# Editing a minibinder against aspartate ammonia-lyase

The binder covers a patch of strands and loops on a bacterial aspartate ammonia-lyase. Aromatic and polar side chains line the strands, a glycine-rich loop runs alongside, and several arginines and lysines ring the edge.

Target sequence, possibly a single domain: MELSKSQIGKCGEFLVQYRLLLCGIESAPMTTDTGVDLVAYSPKDGEARTIQVKTNHKAKPGGGSGKSALDWWLRKDSPAELVAFVDLSSEKVWLMTHSEVEQFAQQRSGSRLHLYMYTDPTARPRKKDRLSHQWEFNRFLLENYVHITFSIQAAIKTNQPAKFYKTGA

Starting binder, 83 residues: EEDVEELIEEHFDEFMEVLEKTAKEKGLNAEEVKKGFSKLMKKLKANGDNDPDVSESQITFFLDEYDIDFEDLMKEFRKKLKQ

A model of the two together, with the target as the first chain:
């Protein structure tokens, strides 16, 4: 029996919440589909962050060399501050800011960004001056990076002054 | 909204001409690139129930391994279809 896409996605959200909690970070799922899957709260930092979760069940042979890889699409207009990329089969979670996804995504298609990671160590991509293998993203593993994402508040929302929106009605 | 796999299949000869031109401009072996892409498209067609996102991902991944920009290639392809 195969898991549904929604079951796979929910598994990814559970794994992210579990890993966040191991790092001392609370989280809650959103009630409806807003383009944000989780709100994470760090009691230590007194800050919250929005997260979109993108889940692969497992790596698959890539379209080119056939080497095993993970890949995800992210819309450029995603409202989330952070994106969690999940591989359920290895139970790895990478956490990146939206602007980091824009920086490191290898391809674009219309309004979407394509990020991939080779899991096969024998893969030899032709382009050498960018990240392509999963171990090259190790600094973004959630356990390595999450507290830093709560420190980068200025880089996430530098041009958006904190306005009280009910006064703008 | 646009099924990239379907569009390429409908206009395969035009796409392969653009792909060949792009490969040559980048100093690649155009015959190798064309053979690889034809094999990919046969595999995608044979799978029968392709999610358009999955098939587009496979195509984009293939092109990226040859350092070919998907957006640039698709722009040239669509331009050729309008001629």
């Amino acid at each position: 029996m195969e898991l549904s896409k929604s079951q796979i996605g929910k598994c990814g959200e559970f794994l992210v919440q579990y890993r966040l909690l191991l790092c001392g970070i609370e989280s809650a799922p959103m009630t409806t589909d807003t383009g944000v899957d989780l709100v994470a709260y760090s009691p230590k930092d007194g800050e919250a962050r929005t997260i979109q979760v993108k889940t692969n069940h497992k790596a698959k042979p890539g379209g080119g060399s056939g080497k095993s890889a993970l890949d995800w699409w992210l819309r450029k207009d995603s409202p989330a501050e952070l994106v969690a990329f999940v591989d359920l089969s290895s139970e790895k979670v990478w956490l990146m800011t939206h602007s980091e996804v824009e920086q490191f995504a290898q391809q674009r298609s219309g309004s979407r960004l394509h990020l991939y990671m080779y899991t096969d160590p024998t893969a030899r991509p032709r382009k050498k001056d960018r990240l392509s293998h999963q171990w090259e993203f190790n600094r973004f593993l959630l356990e390595n990076y999450v507290h830093i994402t709560f420190s980068i508040q200025a880089a996430i929302k530098t041009n958006q002054p904190a306005k009280f929106y009910k006064t703008g009605a | 909204e646009e099924d990239v796999e379907e569009l390429i299949e409908e206009h395969f000869d035009e796409f392969m001409e653009v792909l060949e031109k792009t490969a040559k401009e980048k100093g690649l072996n155009a015959e190798e690139v064309k053979k690889g892409f034809s094999k990919l498209m046969k595999k995608l067609k044979a799978n029968g129930d392709n999610d358009p996102d999955v098939s587009e991902s496979q195509i984009t991944f293939f092109l990226d391994e040859y350092d070919i920009d998907f957006e640039d290639l698709m722009k040239e392809f669509r331009k050729k279809l309008k001629q």

All structures and binding effects here are computed estimates that experiments would have to confirm.

The binder's fourth helix makes most of the contacts, reaching the target's Trp73, Tyr116, Tyr118 and the loop from Gly63 to Ser65. Each round edits the baseline, the best design so far, and is compared with it.

## Round 1: Glu65Thr and Asp67Glu

Glu65Thr with Asp67Glu appears, in the model, to impair binding. In helix 4, binder Glu65 hydrogen-bonds to target Ser65 and Tyr118, whereas the shorter threonine only grazes Gly64 and Ser65. In the following binder loop, Glu67 adds a salt bridge to target Lys127. The lost bonds may outweigh that gain, though the edits are not tested separately. Both are dropped.

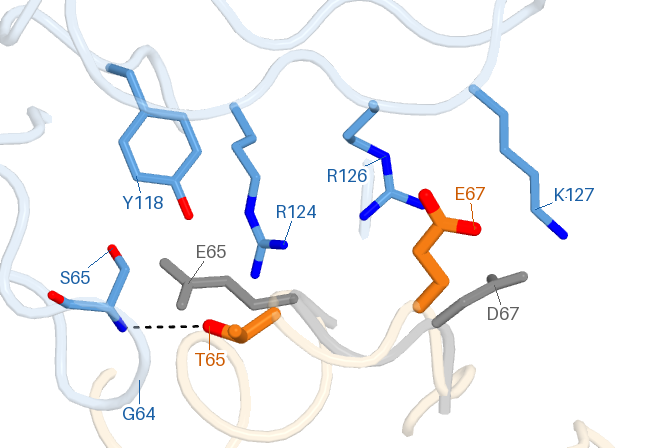
Glu65Thr and Asp67Glu near target Ser65, Tyr118 and Lys127, with old side chains gray, new ones orange and target residues blue. Each close-up shows one of several predicted models, with close polar atoms joined by dashes; the text follows the consensus of the predictions, so the two can differ.

## Round 2: Glu32Tyr

For Glu32Tyr, predicted binding moves downward. Binder Glu32, in helix 3, only brushes target Arg126, and tyrosine makes no lasting contact. Binder Glu65 also stops packing against target Tyr118. Losing a negative charge near an arginine may matter, but such slim contacts explain little. Glu32 stays.

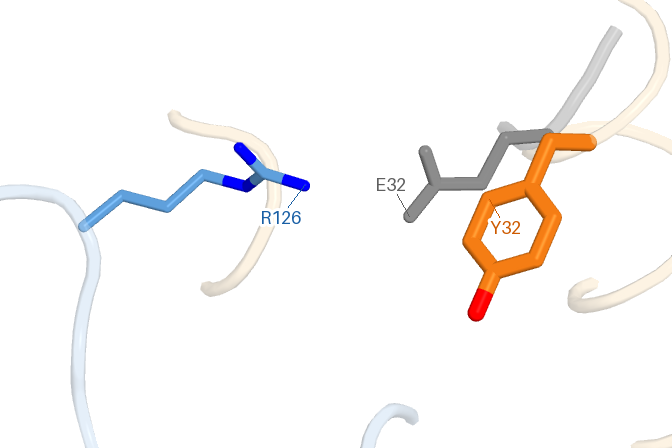
Glu32Tyr, shown with target Arg126.

## Round 3: Ser57Tyr

If the binder acquires Ser57Tyr, the complex is expected to be less stable. Serine, in helix 4, hydrogen-bonds to target Asp71. Tyrosine lies against Asp71 and His114 without making that bond, which suggests that a small, well-placed hydroxyl is worth more here than a large ring. Ser57 stays.

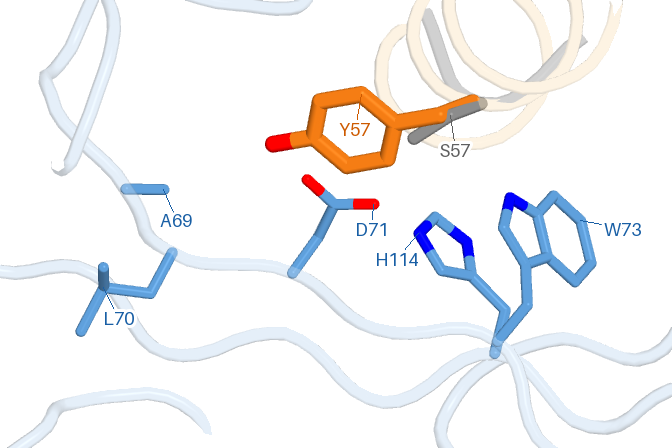
Ser57Tyr beside target Asp71, Trp73 and His114.

## Round 4: Leu40Gly and Phe62Tyr

Leu40Gly with Phe62Tyr is predicted to weaken binding. Binder Leu40, in helix 3, rests on target Gly63, and Phe62, in helix 4, covers Gly63 and Gly64. The new glycine loses its contact, and tyrosine reaches only Gly64. Thinner cover over this exposed backbone could be the cause, as could glycine loosening the helix. Neither edit is kept.

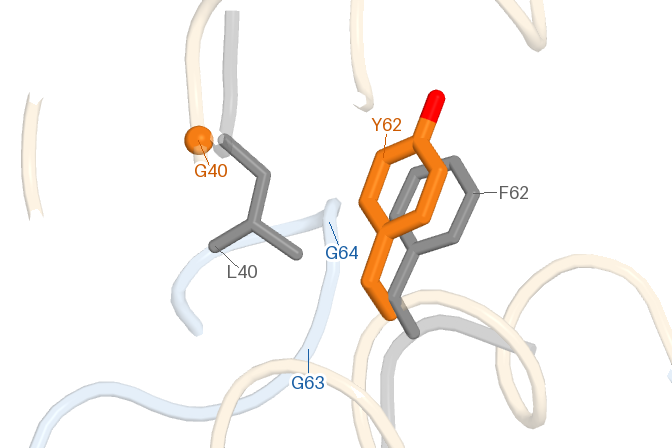
Leu40Gly and Phe62Tyr, shown with target Gly63 and Gly64.

## Round 5: Phe61Tyr and Glu71Arg

With Phe61Tyr and Glu71Arg, computed binding falls sharply, and the binder can no longer be placed reliably. In the baseline, binder Phe61 sits among target Gly62, Ala69, Tyr116 and Tyr118, while Glu71, in helix 5, lies against target Arg108. An added hydroxyl might crowd the first site, and a positive charge might be repelled at the second. Both edits are discarded.

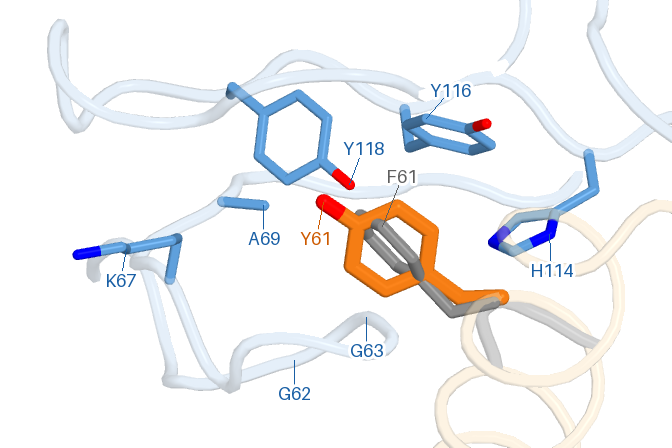
Phe61Tyr among target Gly62, Ala69, Tyr116 and Tyr118.

## Round 6: Phe62Ala and Glu65Pro

Should the binder take on Phe62Ala and Glu65Pro, the modelled complex becomes much less stable. Alanine hardly reaches target Gly63 and Gly64, which the phenyl ring covered. Proline keeps a backbone hydrogen bond to target Arg126 but gives up the bonds to Ser65 and Tyr118, and it may distort helix 4. Binder Asp64 also lets go of target Gln107. The blame cannot be divided, and the baseline stands.

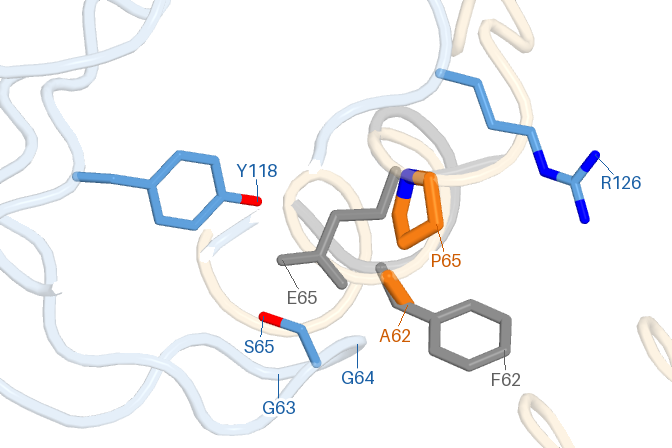
Phe62Ala and Glu65Pro near target Gly63, Gly64, Ser65 and Tyr118.

## Round 7: Leu40Tyr and Thr60Tyr

Leu40Tyr with Thr60Tyr appears to impair predicted binding severely, leaving no trustworthy arrangement of the complex. Binder Thr60, in helix 4, fits between target Trp73, Gln107 and His114, where a tyrosine may lack room. The ring replacing Leu40, next to target Gly63, could also interfere. Neither is carried forward.

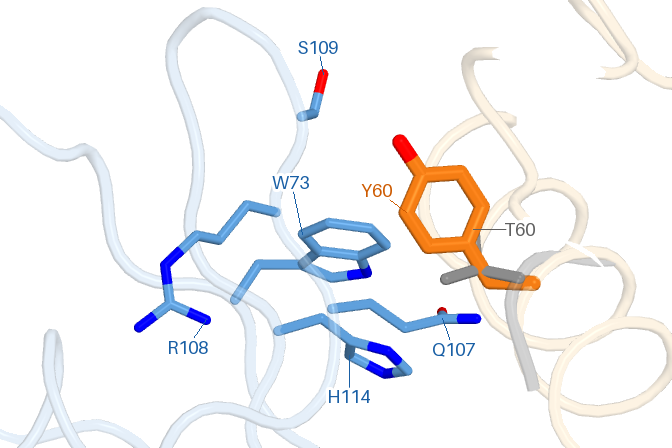
Thr60Tyr beside target Trp73, Gln107 and His114.

## Round 8: Asp67Met

For Asp67Met, the predicted direction of binding is downward. The binder's loop aspartate touches target Lys127, and methionine touches both Lys127 and Arg126. Meanwhile, binder Glu65 loses its packing on target Tyr118. A long nonpolar chain may be a poor match for this charged rim, even when it touches more of it. Asp67 stays.

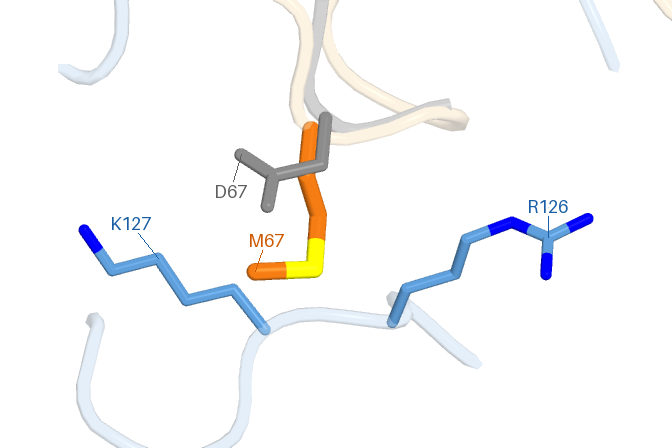
Asp67Met beside target Arg126 and Lys127.

## Round 9: Glu32Asn and Glu71Lys

Given Glu32Asn and Glu71Lys, the complex is expected to be far less stable, and no dependable binding position emerges. The edits remove binder acids near target Arg126 and Arg108. As in round 5, position 71 turns positive beside an arginine, so repulsion is plausible, though a second edit is present both times. The pair is dropped.

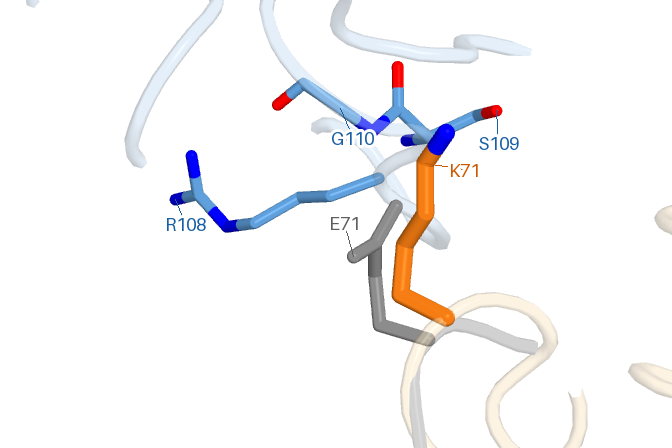
Glu71Lys near target Arg108, Ser109 and Gly110, with the variant laid onto the earlier design's pose.

## Round 10: Phe61Met

Phe61Met appears to improve predicted binding greatly. Methionine touches the same target residues as phenylalanine: Gly62, Ala69, Tyr116 and Tyr118. Around it, binder Asp53 gains packing on target Trp73 and Gln58 shifts its packing from Gly63 to Gly62, while binder Leu40 leaves Gly63. The slender, flexible side chain probably fits this hollow more easily than a rigid ring, letting the helix settle. This design becomes the baseline.

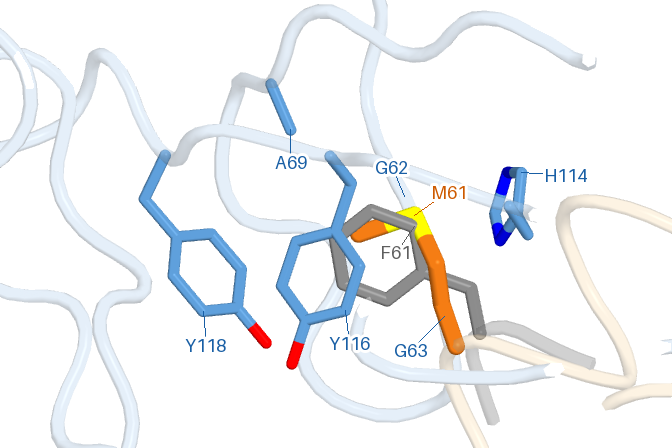
Phe61Met among target Gly62, Ala69, Tyr116 and Tyr118.

## Round 11: Ser57Lys and Met61Phe

With Ser57Lys and Met61Phe, computed binding drops steeply. In the current baseline, binder Ser57 hydrogen-bonds to target Asp71, Trp73 and His114. Lysine trades these bonds for packing and a salt bridge to Asp71. Phenylalanine touches more of the target than methionine does, yet round 10 suggests that restoring it accounts for much of the loss. Ser57 and Met61 remain.

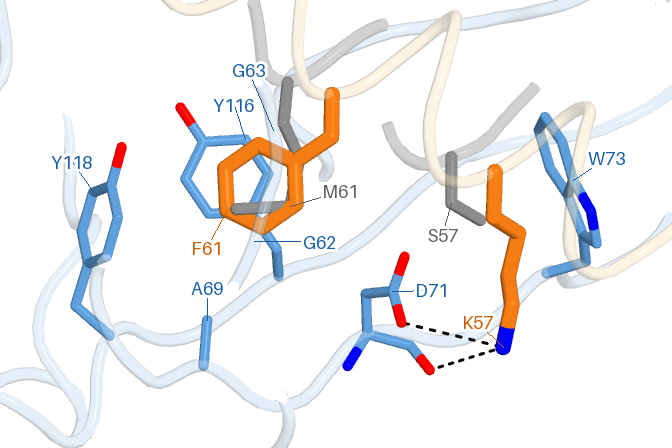
Ser57Lys and Met61Phe near target Asp71, Trp73, Tyr116 and Tyr118.

## Round 12: Ser57Phe and Met61Val

If the binder acquires Ser57Phe and Met61Val, the modelled complex is less stable. Phe57 spreads over target Lys60, Pro61, Gly62, Ala69 and Asp71, but cannot make serine's hydrogen bonds. Valine reaches only target Tyr116 and seems too short to fill methionine's hollow. Either change could be responsible, and both are discarded.

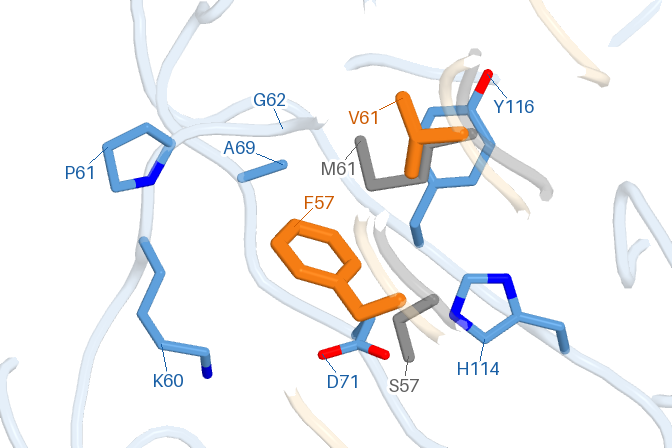
Ser57Phe and Met61Val near target Pro61, Ala69, Asp71 and Tyr116.

## Round 13: Gln58His

Gln58His appears to have essentially no effect on predicted binding. Binder Gln58, in helix 4, hydrogen-bonds to the backbone of target Pro61 and Gly63. Histidine keeps the Gly63 bond and the packing on Gly62, which may be enough despite losing the bond to Pro61. The baseline retains Gln58.

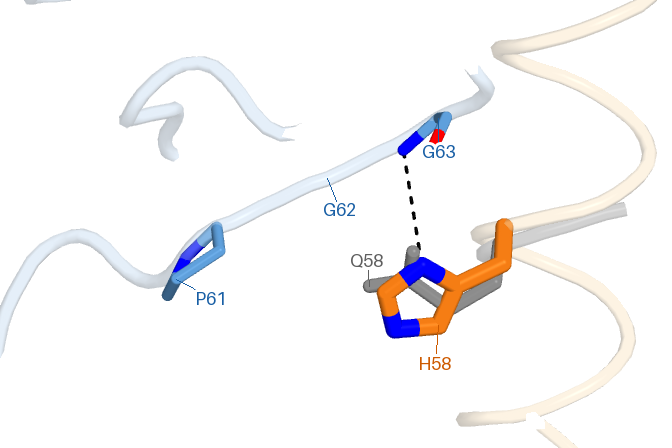
Gln58His beside target Pro61, Gly62 and Gly63.

## Round 14: Asp67Ala and Glu71Tyr

For Asp67Ala with Glu71Tyr, predicted binding moves in no clear direction. Alanine still touches target Lys127 but loses the salt bridges that binder Asp67 now makes to Lys127 and Arg130. Tyr71 lies against target Arg108 and also reaches Gly110. The effects may cancel, or both may be small. Either way, these acids are not indispensable. The baseline is unchanged.

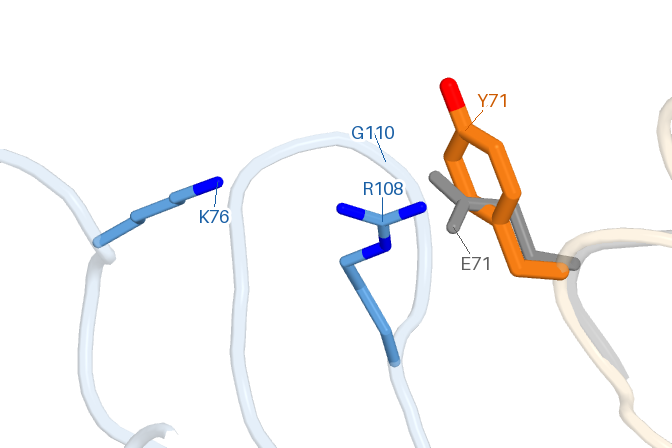
Glu71Tyr near target Lys76, Arg108 and Gly110.

## Round 15: His11Asn and Phe70Leu

Should the binder take on His11Asn and Phe70Leu, the complex is expected to be more stable. Position 11, in a binder loop, makes no lasting target contact before or after. In helix 5, Leu70 keeps the backbone hydrogen bond to target Gln107 but loses phenylalanine's packing on Ser109. These contacts do not explain the gain, and neither edit can be credited alone. Both are carried forward.

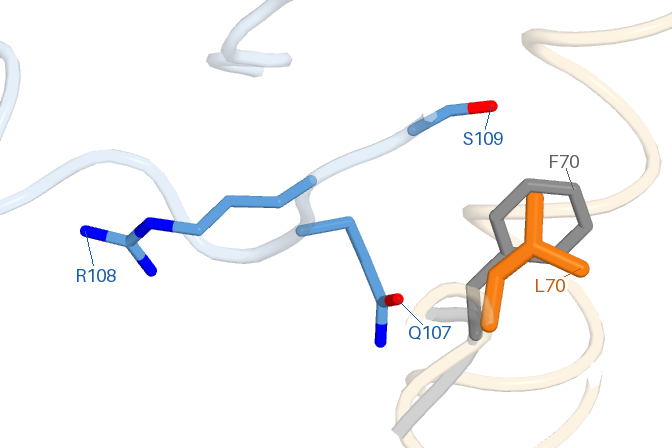
Phe70Leu beside target Gln107, Arg108 and Ser109.

## The resulting design

The best design carries His11Asn, Phe61Met and Phe70Leu. It is predicted to bind far better than the starting binder, and its interface is modelled with confidence.

Final sequence: EEDVEELIEENFDEFMEVLEKTAKEKGLNAEEVKKGFSKLMKKLKANGDNDPDVSESQITMFLDEYDIDLEDLMKEFRKKLKQ

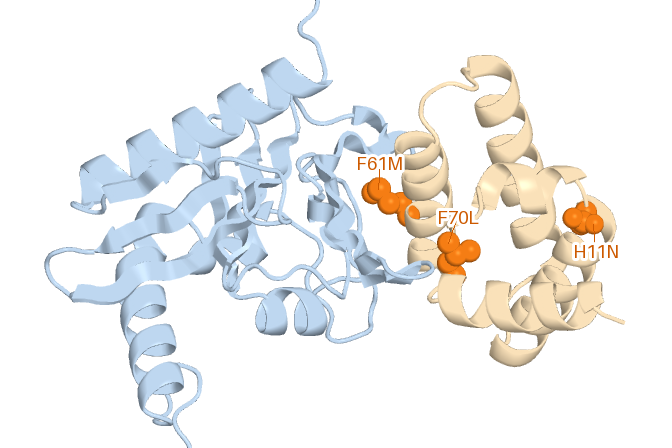
The whole final complex, with the target pale blue, the binder pale orange and the side chains that differ from the start as orange spheres.

## What this target wants from a binder

The predictions favor an interface carried by helix 4. The clearest preference is for a flexible, nonpolar methionine at binder position 61, against target Ala69, Tyr116 and Tyr118. Beside it, they favor small hydroxyl side chains: Ser57 bonding to target Asp71, Trp73 and His114, and, less certainly, Thr60. Position 58 accepts glutamine or histidine as a partner for the target's backbone. Phe62 over the glycine-rich loop and Glu65 reaching target Ser65 and Tyr118 look worth keeping, although both are only changed in pairs.

At the positive rim, binder Asp51 pairs with target Lys5, Asp53 and Glu56 with Arg112, and Asp64 with Arg126 and Arg130, though no round edits these acids. The binder's backbone at 68 and 70 holds target Gln107, and Leu70 is favored in combination with Asn11.

The predictions argue against bulky side chains at 57, a ring at 61, tyrosine at 32 and methionine at 67. Paired edits also caution against tyrosine at 60, valine at 61, shortening 62 or 65, and a positive charge at 71. Here, a side chain that touches more of the target often fares no better than one whose shape and chemistry suit its site.